Q: What surface does the binder cover on this target, a PIN family toxin from a toxin-antitoxin system of Pseudomonadota? Here are the starting sequences.

Target: MRLVLDTNTVISGLLWGGPSGQLIDAAETQGIELACSTALLAELEGVLSRPKFARQLVRRGLRAADLFDGYAALAVHVIPAETQRVCRDPDDDHVLACALAARADAVVSGDDDLLTLGSHQGIPILTAAQALKKLRSGA

Binder: MRRRFEELLATYKVMKRVYDRMRERLRRLFRQQDGGGEESGESYKRLLRLFKRLEKHLRDIARILEEAAR

Backbone model:
């Protein structure tokens, strides 16, 4: 099973755990794959560098570089093909383009715009809880 | 071709930076843990697994870049 997590889902998993964190743990231990692209990694690095996250990271004894490096080392890197613009938000286009290039089984997001879309070219869009439930149930 | 090469090169540069930082972090952890201790070995073993993954990805990207440069 191969998943593409949007940037907020990755951050949630790295900082807070929960269903997103369990998906990241499953990629280390249970043979699922997480896919990313350079555009998604650039977004992740940019968000982790914001001052409000820096304060949270210091409070927790974590470093942004360590979190970024861990995720970049864990994920499979794909190069999206050039596609027509589909979404109004370029960040949403990056997630969908990565999912197509990776031939992902799902996109994982908490973004209402992506969840409302439901699927993209046959790739379902799920919450982290939904994706985790599918992993555990085998359904 | 030029856009795909630039994207591969950008990916390589990111992965190389990560590789260098993780290598130094592994060296630091190894020195602190006296080279053979098991009591903190889970943190070291996890980081080593990630580093080995990264090393493989870096080699794969480098091979593709060499082919594209011809």
């Amino acid at each position: 099973m191969r998943l593409v997590l949007d940037t907020n889902t990755v951050i949630s998993g790295l900082l807070w755990g929960g269903p997103s964190g369990q998906l990241i743990d499953a990629a280390e231990t249970q043979g699922i794959e997480l896919a990313c692209s350079t555009a998604l990694l650039a977004e992740l690095e940019g968000v982790l560098s914001r001052p409000k996250f820096a304060r949270q990271l210091v409070r927790r004894g974590l470093r942004a570089a360590d979190l970024f490096d861990g995720y970049a080392a864990l994920a499979v890197h794909v190069i999206p093909a050039e596609t027509q613009r589909v979404c109004r938000d370029p960040d949403d286009d990056h997630v969908l383009a990565c999912a197509l290039a990776a031939r992902a089984d799902a996109v994982v997001s908490g973004d209402d715009d992506l969840l409302t879309l439901g699927s993209h070219q046959g790739i379902p869009i799920l919450t982290a809880a939904q994706a985790l439930k599918k992993l555990r149930s085998g359904a | 071709m030029r856009r795909r090469f630039e994207e591969l090169l950008a990916t390589y540069k990111v992965m190389k930076r990560v590789y260098d930082r993780m290598r130094e972090r592994l060296r630091r952890l190894f020195r602190q843990q006296d080279g053979g201790g098991e009591e903190s070995g889970e943190s070291y073993k996890r980081l080593l697994r990630l580093f080995k993954r990264l090393e493989k990805h870096l080699r794969d990207i480098a091979r593709i870049l060499e082919e594209a440069a011809r």

A: It covers a target helix running through Asp66, Phe68, Asp69, Ala73 and Leu74, and the loop that follows, with His77 and Ile79. The target's Glu28 and Glu45 lie to the sides. The binder has 70 residues and meets this partly acidic, partly nonpolar surface with two helices. Every structure here, and every gain, loss or lack of change, is an estimate from computation rather than a measurement. Each mutant is compared with its parent, the leading design at that point.

Q: What happens with asparagine in place of the binder's Arg28?

A: The edit is predicted to be neutral. Arg28, in the first helix, sits near the target's Arg63, positive charge beside positive charge. Asparagine removes that pairing and makes no lasting contact of its own. Any repulsion seems to cost little, and the parent stays.

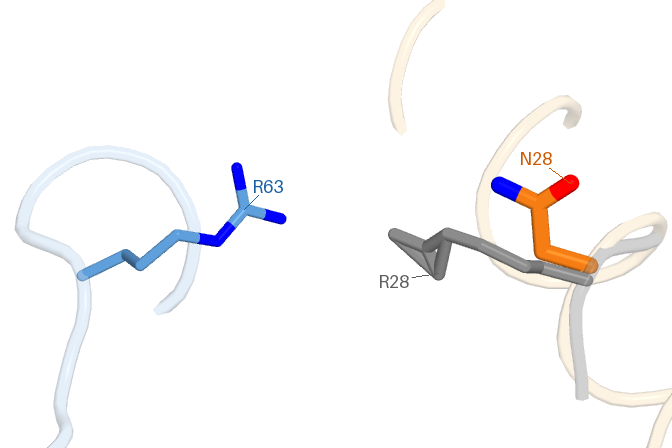
Asparagine in place of Arg28, near the target's Arg63, with the old side chain gray, the new one orange and target residues blue. These views use one predicted model apiece and draw its polar contacts as dashes; the text counts only contacts that most of the models share.

Q: And leucine in place of Arg25, a turn back along that helix?

A: That brings a large predicted loss. Arg25 lies against the target's Asp66 and forms a salt bridge with it, whereas the mutant cannot be placed reliably on the target. Leucine has no charge to offer a carboxylate, which suggests that this pairing helps anchor the binder.

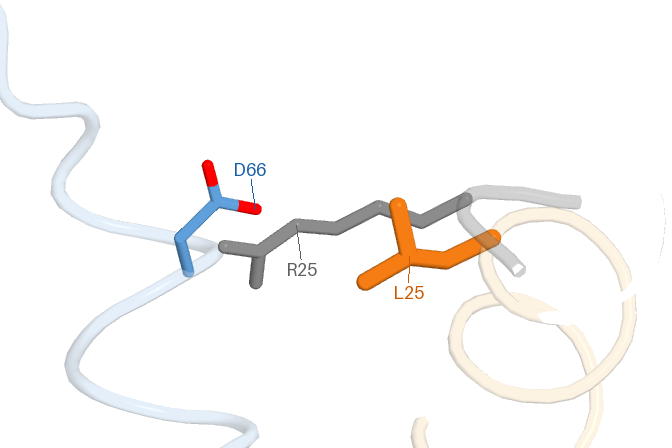
Leucine in place of Arg25, with the target's Asp66.

Q: How does asparagine in place of the binder's Val18 fare?

A: It is a far poorer predicted binder. Val18, midway along the first helix, nestles against the target's Phe68 and Asp69. With asparagine, the binding arrangement becomes uncertain. A polar amide probably suits the spot beside an aromatic ring badly, since it would shed water without good hydrogen-bond partners in return.

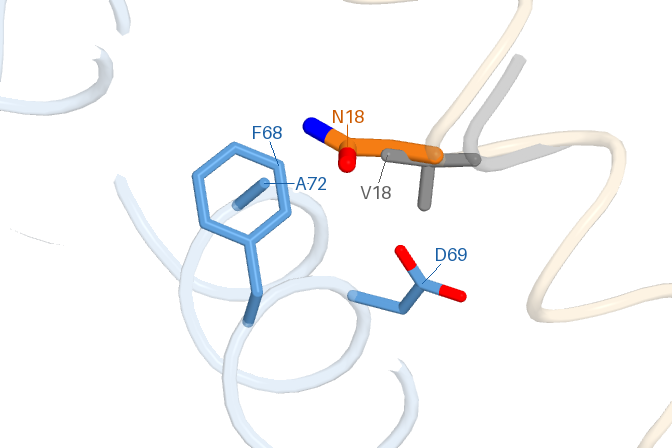
Asparagine in place of Val18, laid onto the parent's pose, with the target's Phe68, Asp69 and Ala72.

Q: What about leucine in place of its neighbor, Arg17?

A: The modelled interaction is about as strong as before. Arg17's salt bridge to the target's Glu45 disappears, and leucine finds no regular partner. The binder's Thr11 also loses its hydrogen bond to the target's Thr38. Both appear dispensable here, so salt bridges on this surface are not all worth the same. The edit is not kept.

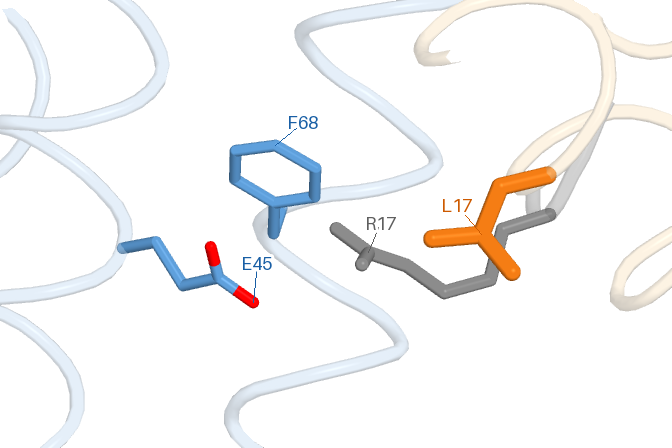
Leucine in place of Arg17, with the target's Glu45 and Phe68.

Q: What does tyrosine in place of the binder's Arg3 do?

A: It is predicted to be beneficial, and this mutant becomes the parent. Arg3, at the start of the first helix, rests against the target's Glu82. Tyrosine makes no persistent contact with the target, and the binder's Thr11 loses its hydrogen bond to the target's Thr38. The contacts do not explain the gain.

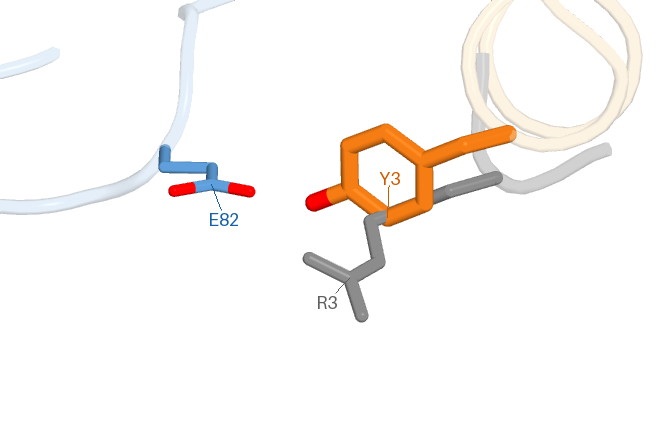
Tyrosine in place of Arg3, with the target's Glu82.

Q: With Tyr3 carried forward, what comes of glutamine in place of Arg21?

A: The modelled interaction gets much weaker. Arg21, in the first helix, lies along the target's Asp69 and makes a salt bridge to it. The glutamine mutant has no dependable docked position. Glutamine can still form hydrogen bonds, but it is shorter and uncharged, so polarity alone seems insufficient opposite this aspartate.

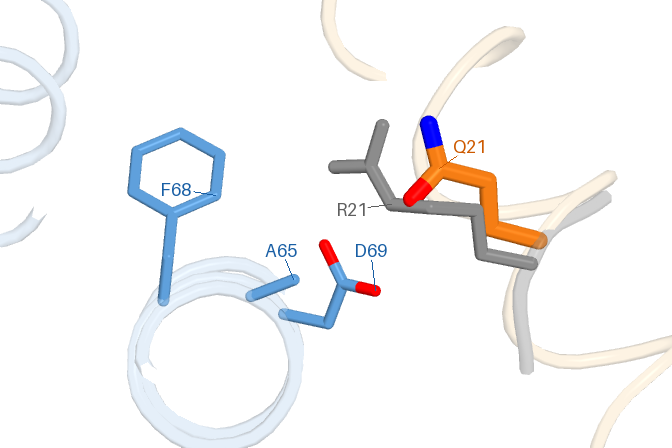
Glutamine in place of Arg21, with the target's Ala65, Phe68 and Asp69.

Q: In the binder's second helix, how does glutamine in place of His57 do?

A: It gives a predicted gain and joins Tyr3 in a new parent. His57 has no consistent contact with the target, but glutamine hydrogen-bonds to the backbone of the target's Ala75 and His77. The binder's Thr11 also comes to rest against the target's Ile79. A flexible amide that both donates and accepts hydrogen bonds is a plausible match for the exposed backbone of this loop.

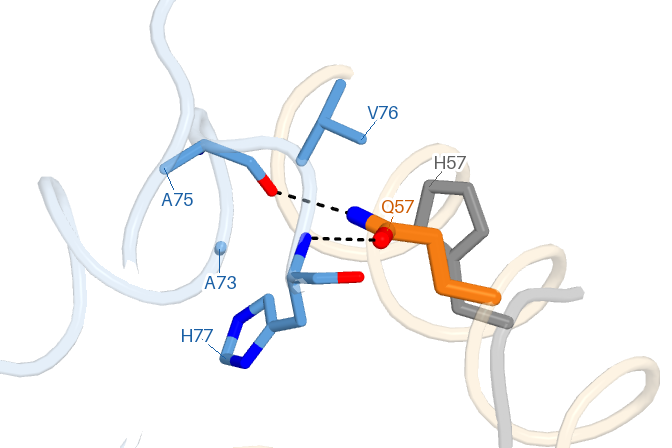
Glutamine in place of His57, with the target's Ala73, Ala75, Val76 and His77.

Q: What about phenylalanine in place of Ile61, a turn further on?

A: The predicted effect is neutral, so the parent stays. Ile61 does not regularly reach the target, while the larger ring leans on the target's His77 and Ile79. Meanwhile the binder's Thr11 loses touch with that same Ile79. One contact may simply be traded for another.

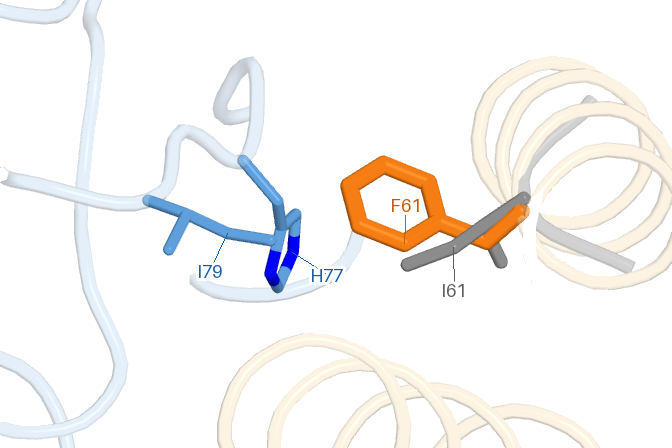
Phenylalanine in place of Ile61, with the target's His77 and Ile79.

Q: And glutamate in place of the binder's Ala62?

A: Predicted binding is essentially unchanged. Neither residue engages the target from this spot in the second helix, which probably explains why the added charge is tolerated. The binder's Arg53 loses its hydrogen bond to the backbone of the target's Leu74, at no evident cost. The edit is left behind.

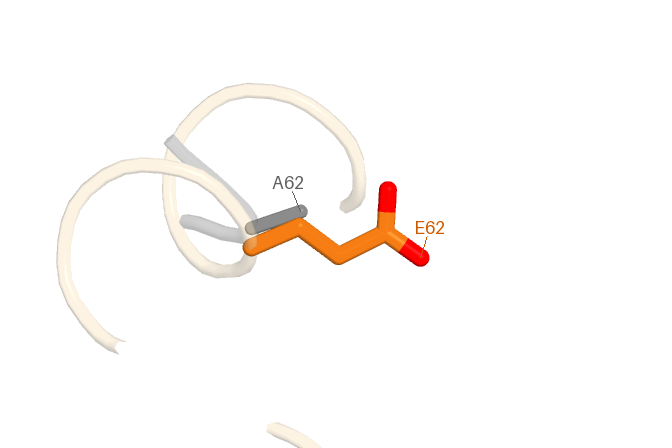
Glutamate in place of Ala62, with no target residue close enough to be drawn.

Q: Does serine in place of the binder's Gly37 change anything?

A: It is predicted to be neutral and is not carried forward. The position lies in the loop between the helices, away from the target with either residue. Elsewhere, the binder's Arg4 settles against the target's Glu82 and forms a salt bridge, but that peripheral pairing brings no clear advantage.

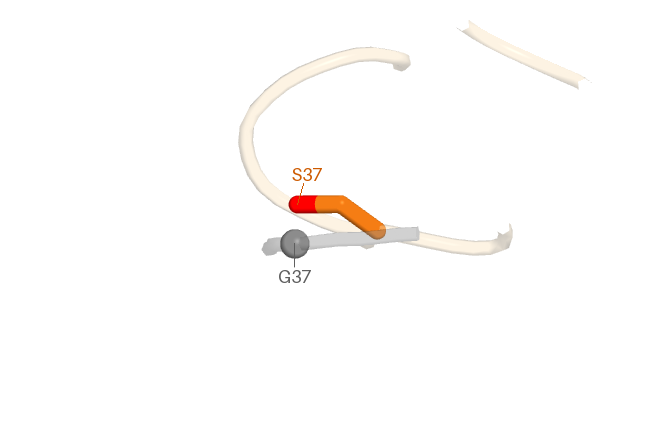
Serine in place of Gly37, with no target residue near enough to show.

Q: What is the result of leucine in place of the binder's Gln57?

A: The edit is predicted to be deleterious. Leucine touches the target's His77, but its side chain cannot make glutamine's hydrogen bonds to the backbone. The binder's Thr11 also parts from the target's Ile79, and its Arg53 from the backbone of the target's Ala27. New contacts from the binder's Met15 and Leu50, to the target's Ala72 and Ala73 respectively, apparently do not compensate.

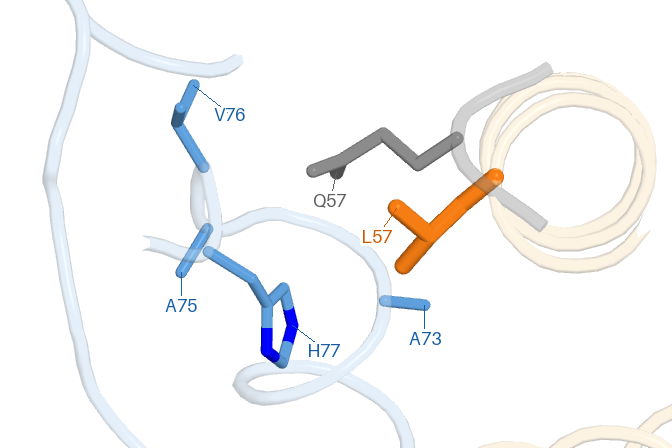
Leucine in place of Gln57, with the target's Ala73, Ala75, Val76 and His77.

Q: How about valine in place of the binder's Met15?

A: This mutant is a poorer predicted binder. Both side chains touch the target's His77 from the first helix, so the contacts alone do not account for the loss. Valine is shorter and branches close to the backbone, and it may fill the space less well or favor the helix less than methionine does.

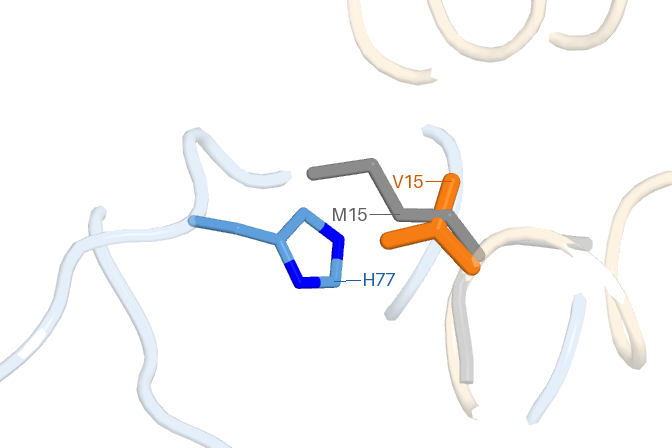
Valine in place of Met15, with the target's His77.

Q: What happens with arginine in place of the binder's Gln57?

A: The modelled interaction gets weaker. Arginine hydrogen-bonds to the backbone of the target's Ala73, Leu74 and Ala75 and lies against its Val76. However, glutamine's bond to the target's His77 backbone is gone, as is the contact between the binder's Thr11 and the target's Ile79. Arginine's side chain can only donate hydrogen bonds, and the particular partners seem to matter more than their number.

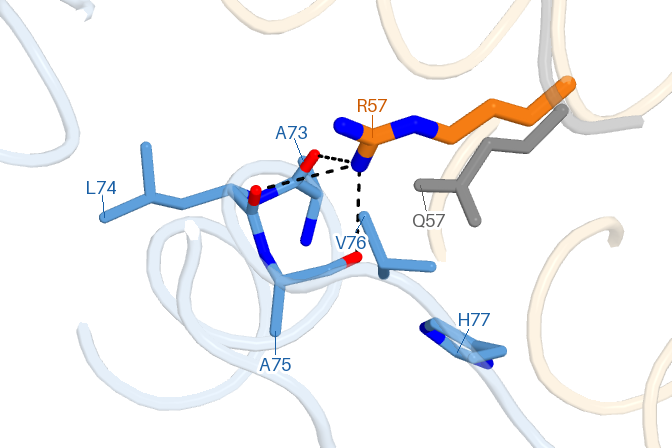
Arginine in place of Gln57, with the target's Ala73, Leu74, Ala75, Val76 and His77.

Q: And methionine in place of the binder's Leu8?

A: There is no appreciable predicted gain or loss. Early in the first helix, either residue sits against the target's Ile79. Both are nonpolar and similar in size, which seems to be enough here. The parent keeps leucine.

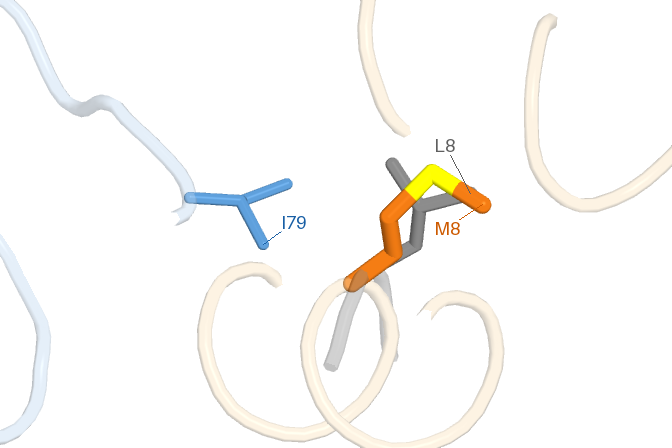
Methionine in place of Leu8, with the target's Ile79.

Q: What does proline in place of the binder's Arg21 give?

A: It is predicted to be strongly deleterious. The mutant finds no trustworthy fit on the target, and proline cannot reproduce arginine's salt bridge to the target's Asp69. Proline may also distort the helix, but glutamine gives a large loss here too, so the missing long, positive side chain is the likely common cause.

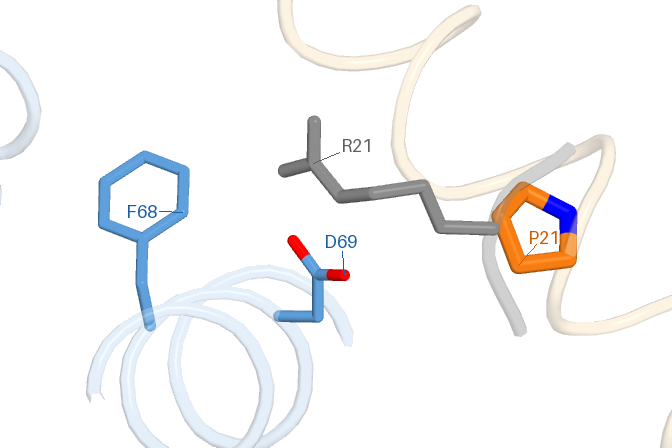
Proline in place of Arg21, with the target's Phe68 and Asp69.

Q: How does tyrosine in place of the binder's Leu50 fare?

A: The predicted loss is large. Leu50, in the second helix, makes a nonpolar contact with the target's Leu74. With tyrosine, it is unclear how the binder would sit at all. The bulky, rigid ring and its hydroxyl may not fit a space that suits leucine.

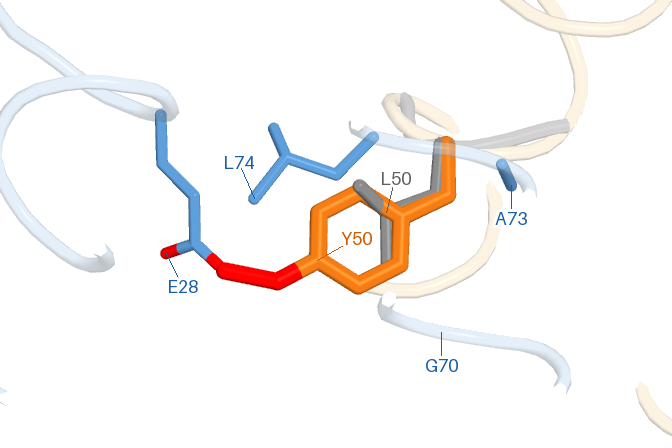
Tyrosine in place of Leu50, with the target's Glu28, Gly70, Ala73 and Leu74.

Q: What about tyrosine in place of the binder's Gln57?

A: It makes a much poorer predicted binder. The ring rests on the target's His77, without glutamine's hydrogen bonds to the backbone. The binder's Met15 gains contact with the target's Ala72, but its Thr11, Arg17 and Arg53 lose their links to the target's Ile79, Glu45 and Ala27, respectively. The ring may be shifting the wider interface. Like histidine, leucine and arginine, it lacks the bond to the target's His77 backbone that seems to set glutamine apart.

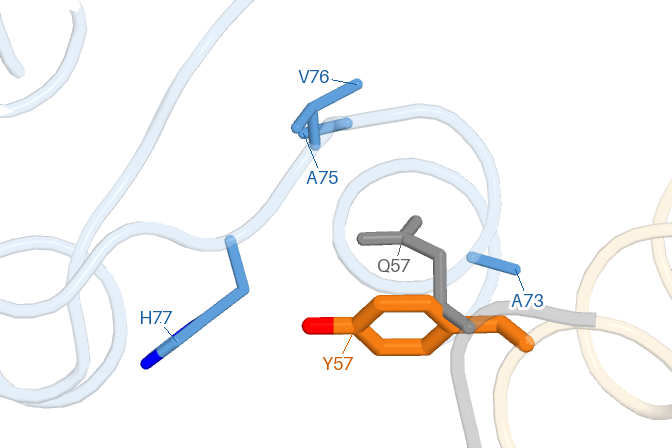
Tyrosine in place of Gln57, with the target's Ala73, Ala75, Val76 and His77.

Q: Which design comes out on top?

A: The one with tyrosine in place of Arg3 and glutamine in place of His57. It is a far better predicted binder than the starting design, and its interface is modelled with confidence.

Final binder: MRYRFEELLATYKVMKRVYDRMRERLRRLFRQQDGGGEESGESYKRLLRLFKRLEKQLRDIARILEEAAR

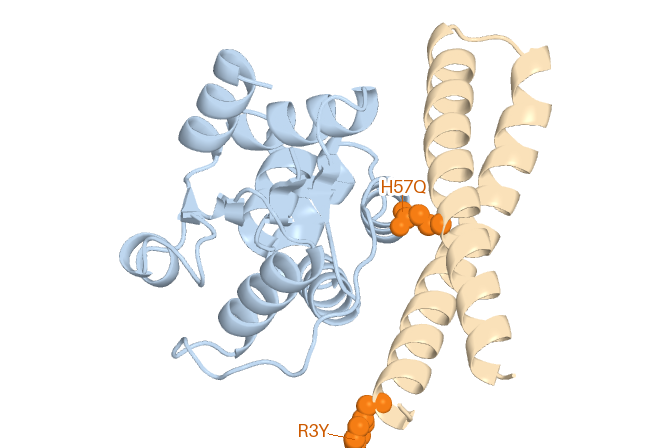
The whole final complex, with the target pale blue, the binder pale orange and the side chains that differ from the start as orange spheres.

Q: So what does this target want from a binder?

A: The predictions favor arginines at binder positions 21 and 25, facing the target's Asp69 and Asp66, and a compact nonpolar residue such as valine at 18, beside the target's Phe68. In the second helix they favor leucine at 50, against the target's Leu74, and glutamine at 57, bonding to the target's backbone at Ala75 and His77. Methionine is preferred to valine at binder position 15, and tyrosine to arginine at 3, though neither preference is explained by the contacts.

Binder positions 8, 17, 28, 37, 61 and 62 tolerate the edits tried, and extra contacts at the margins bring no clear predicted gain. The predictions argue against removing the positive charge at 21 or 25, putting a polar amide at 18 or a bulky ring at 50, and exchanging the glutamine at 57 for a side chain that misses its backbone partners.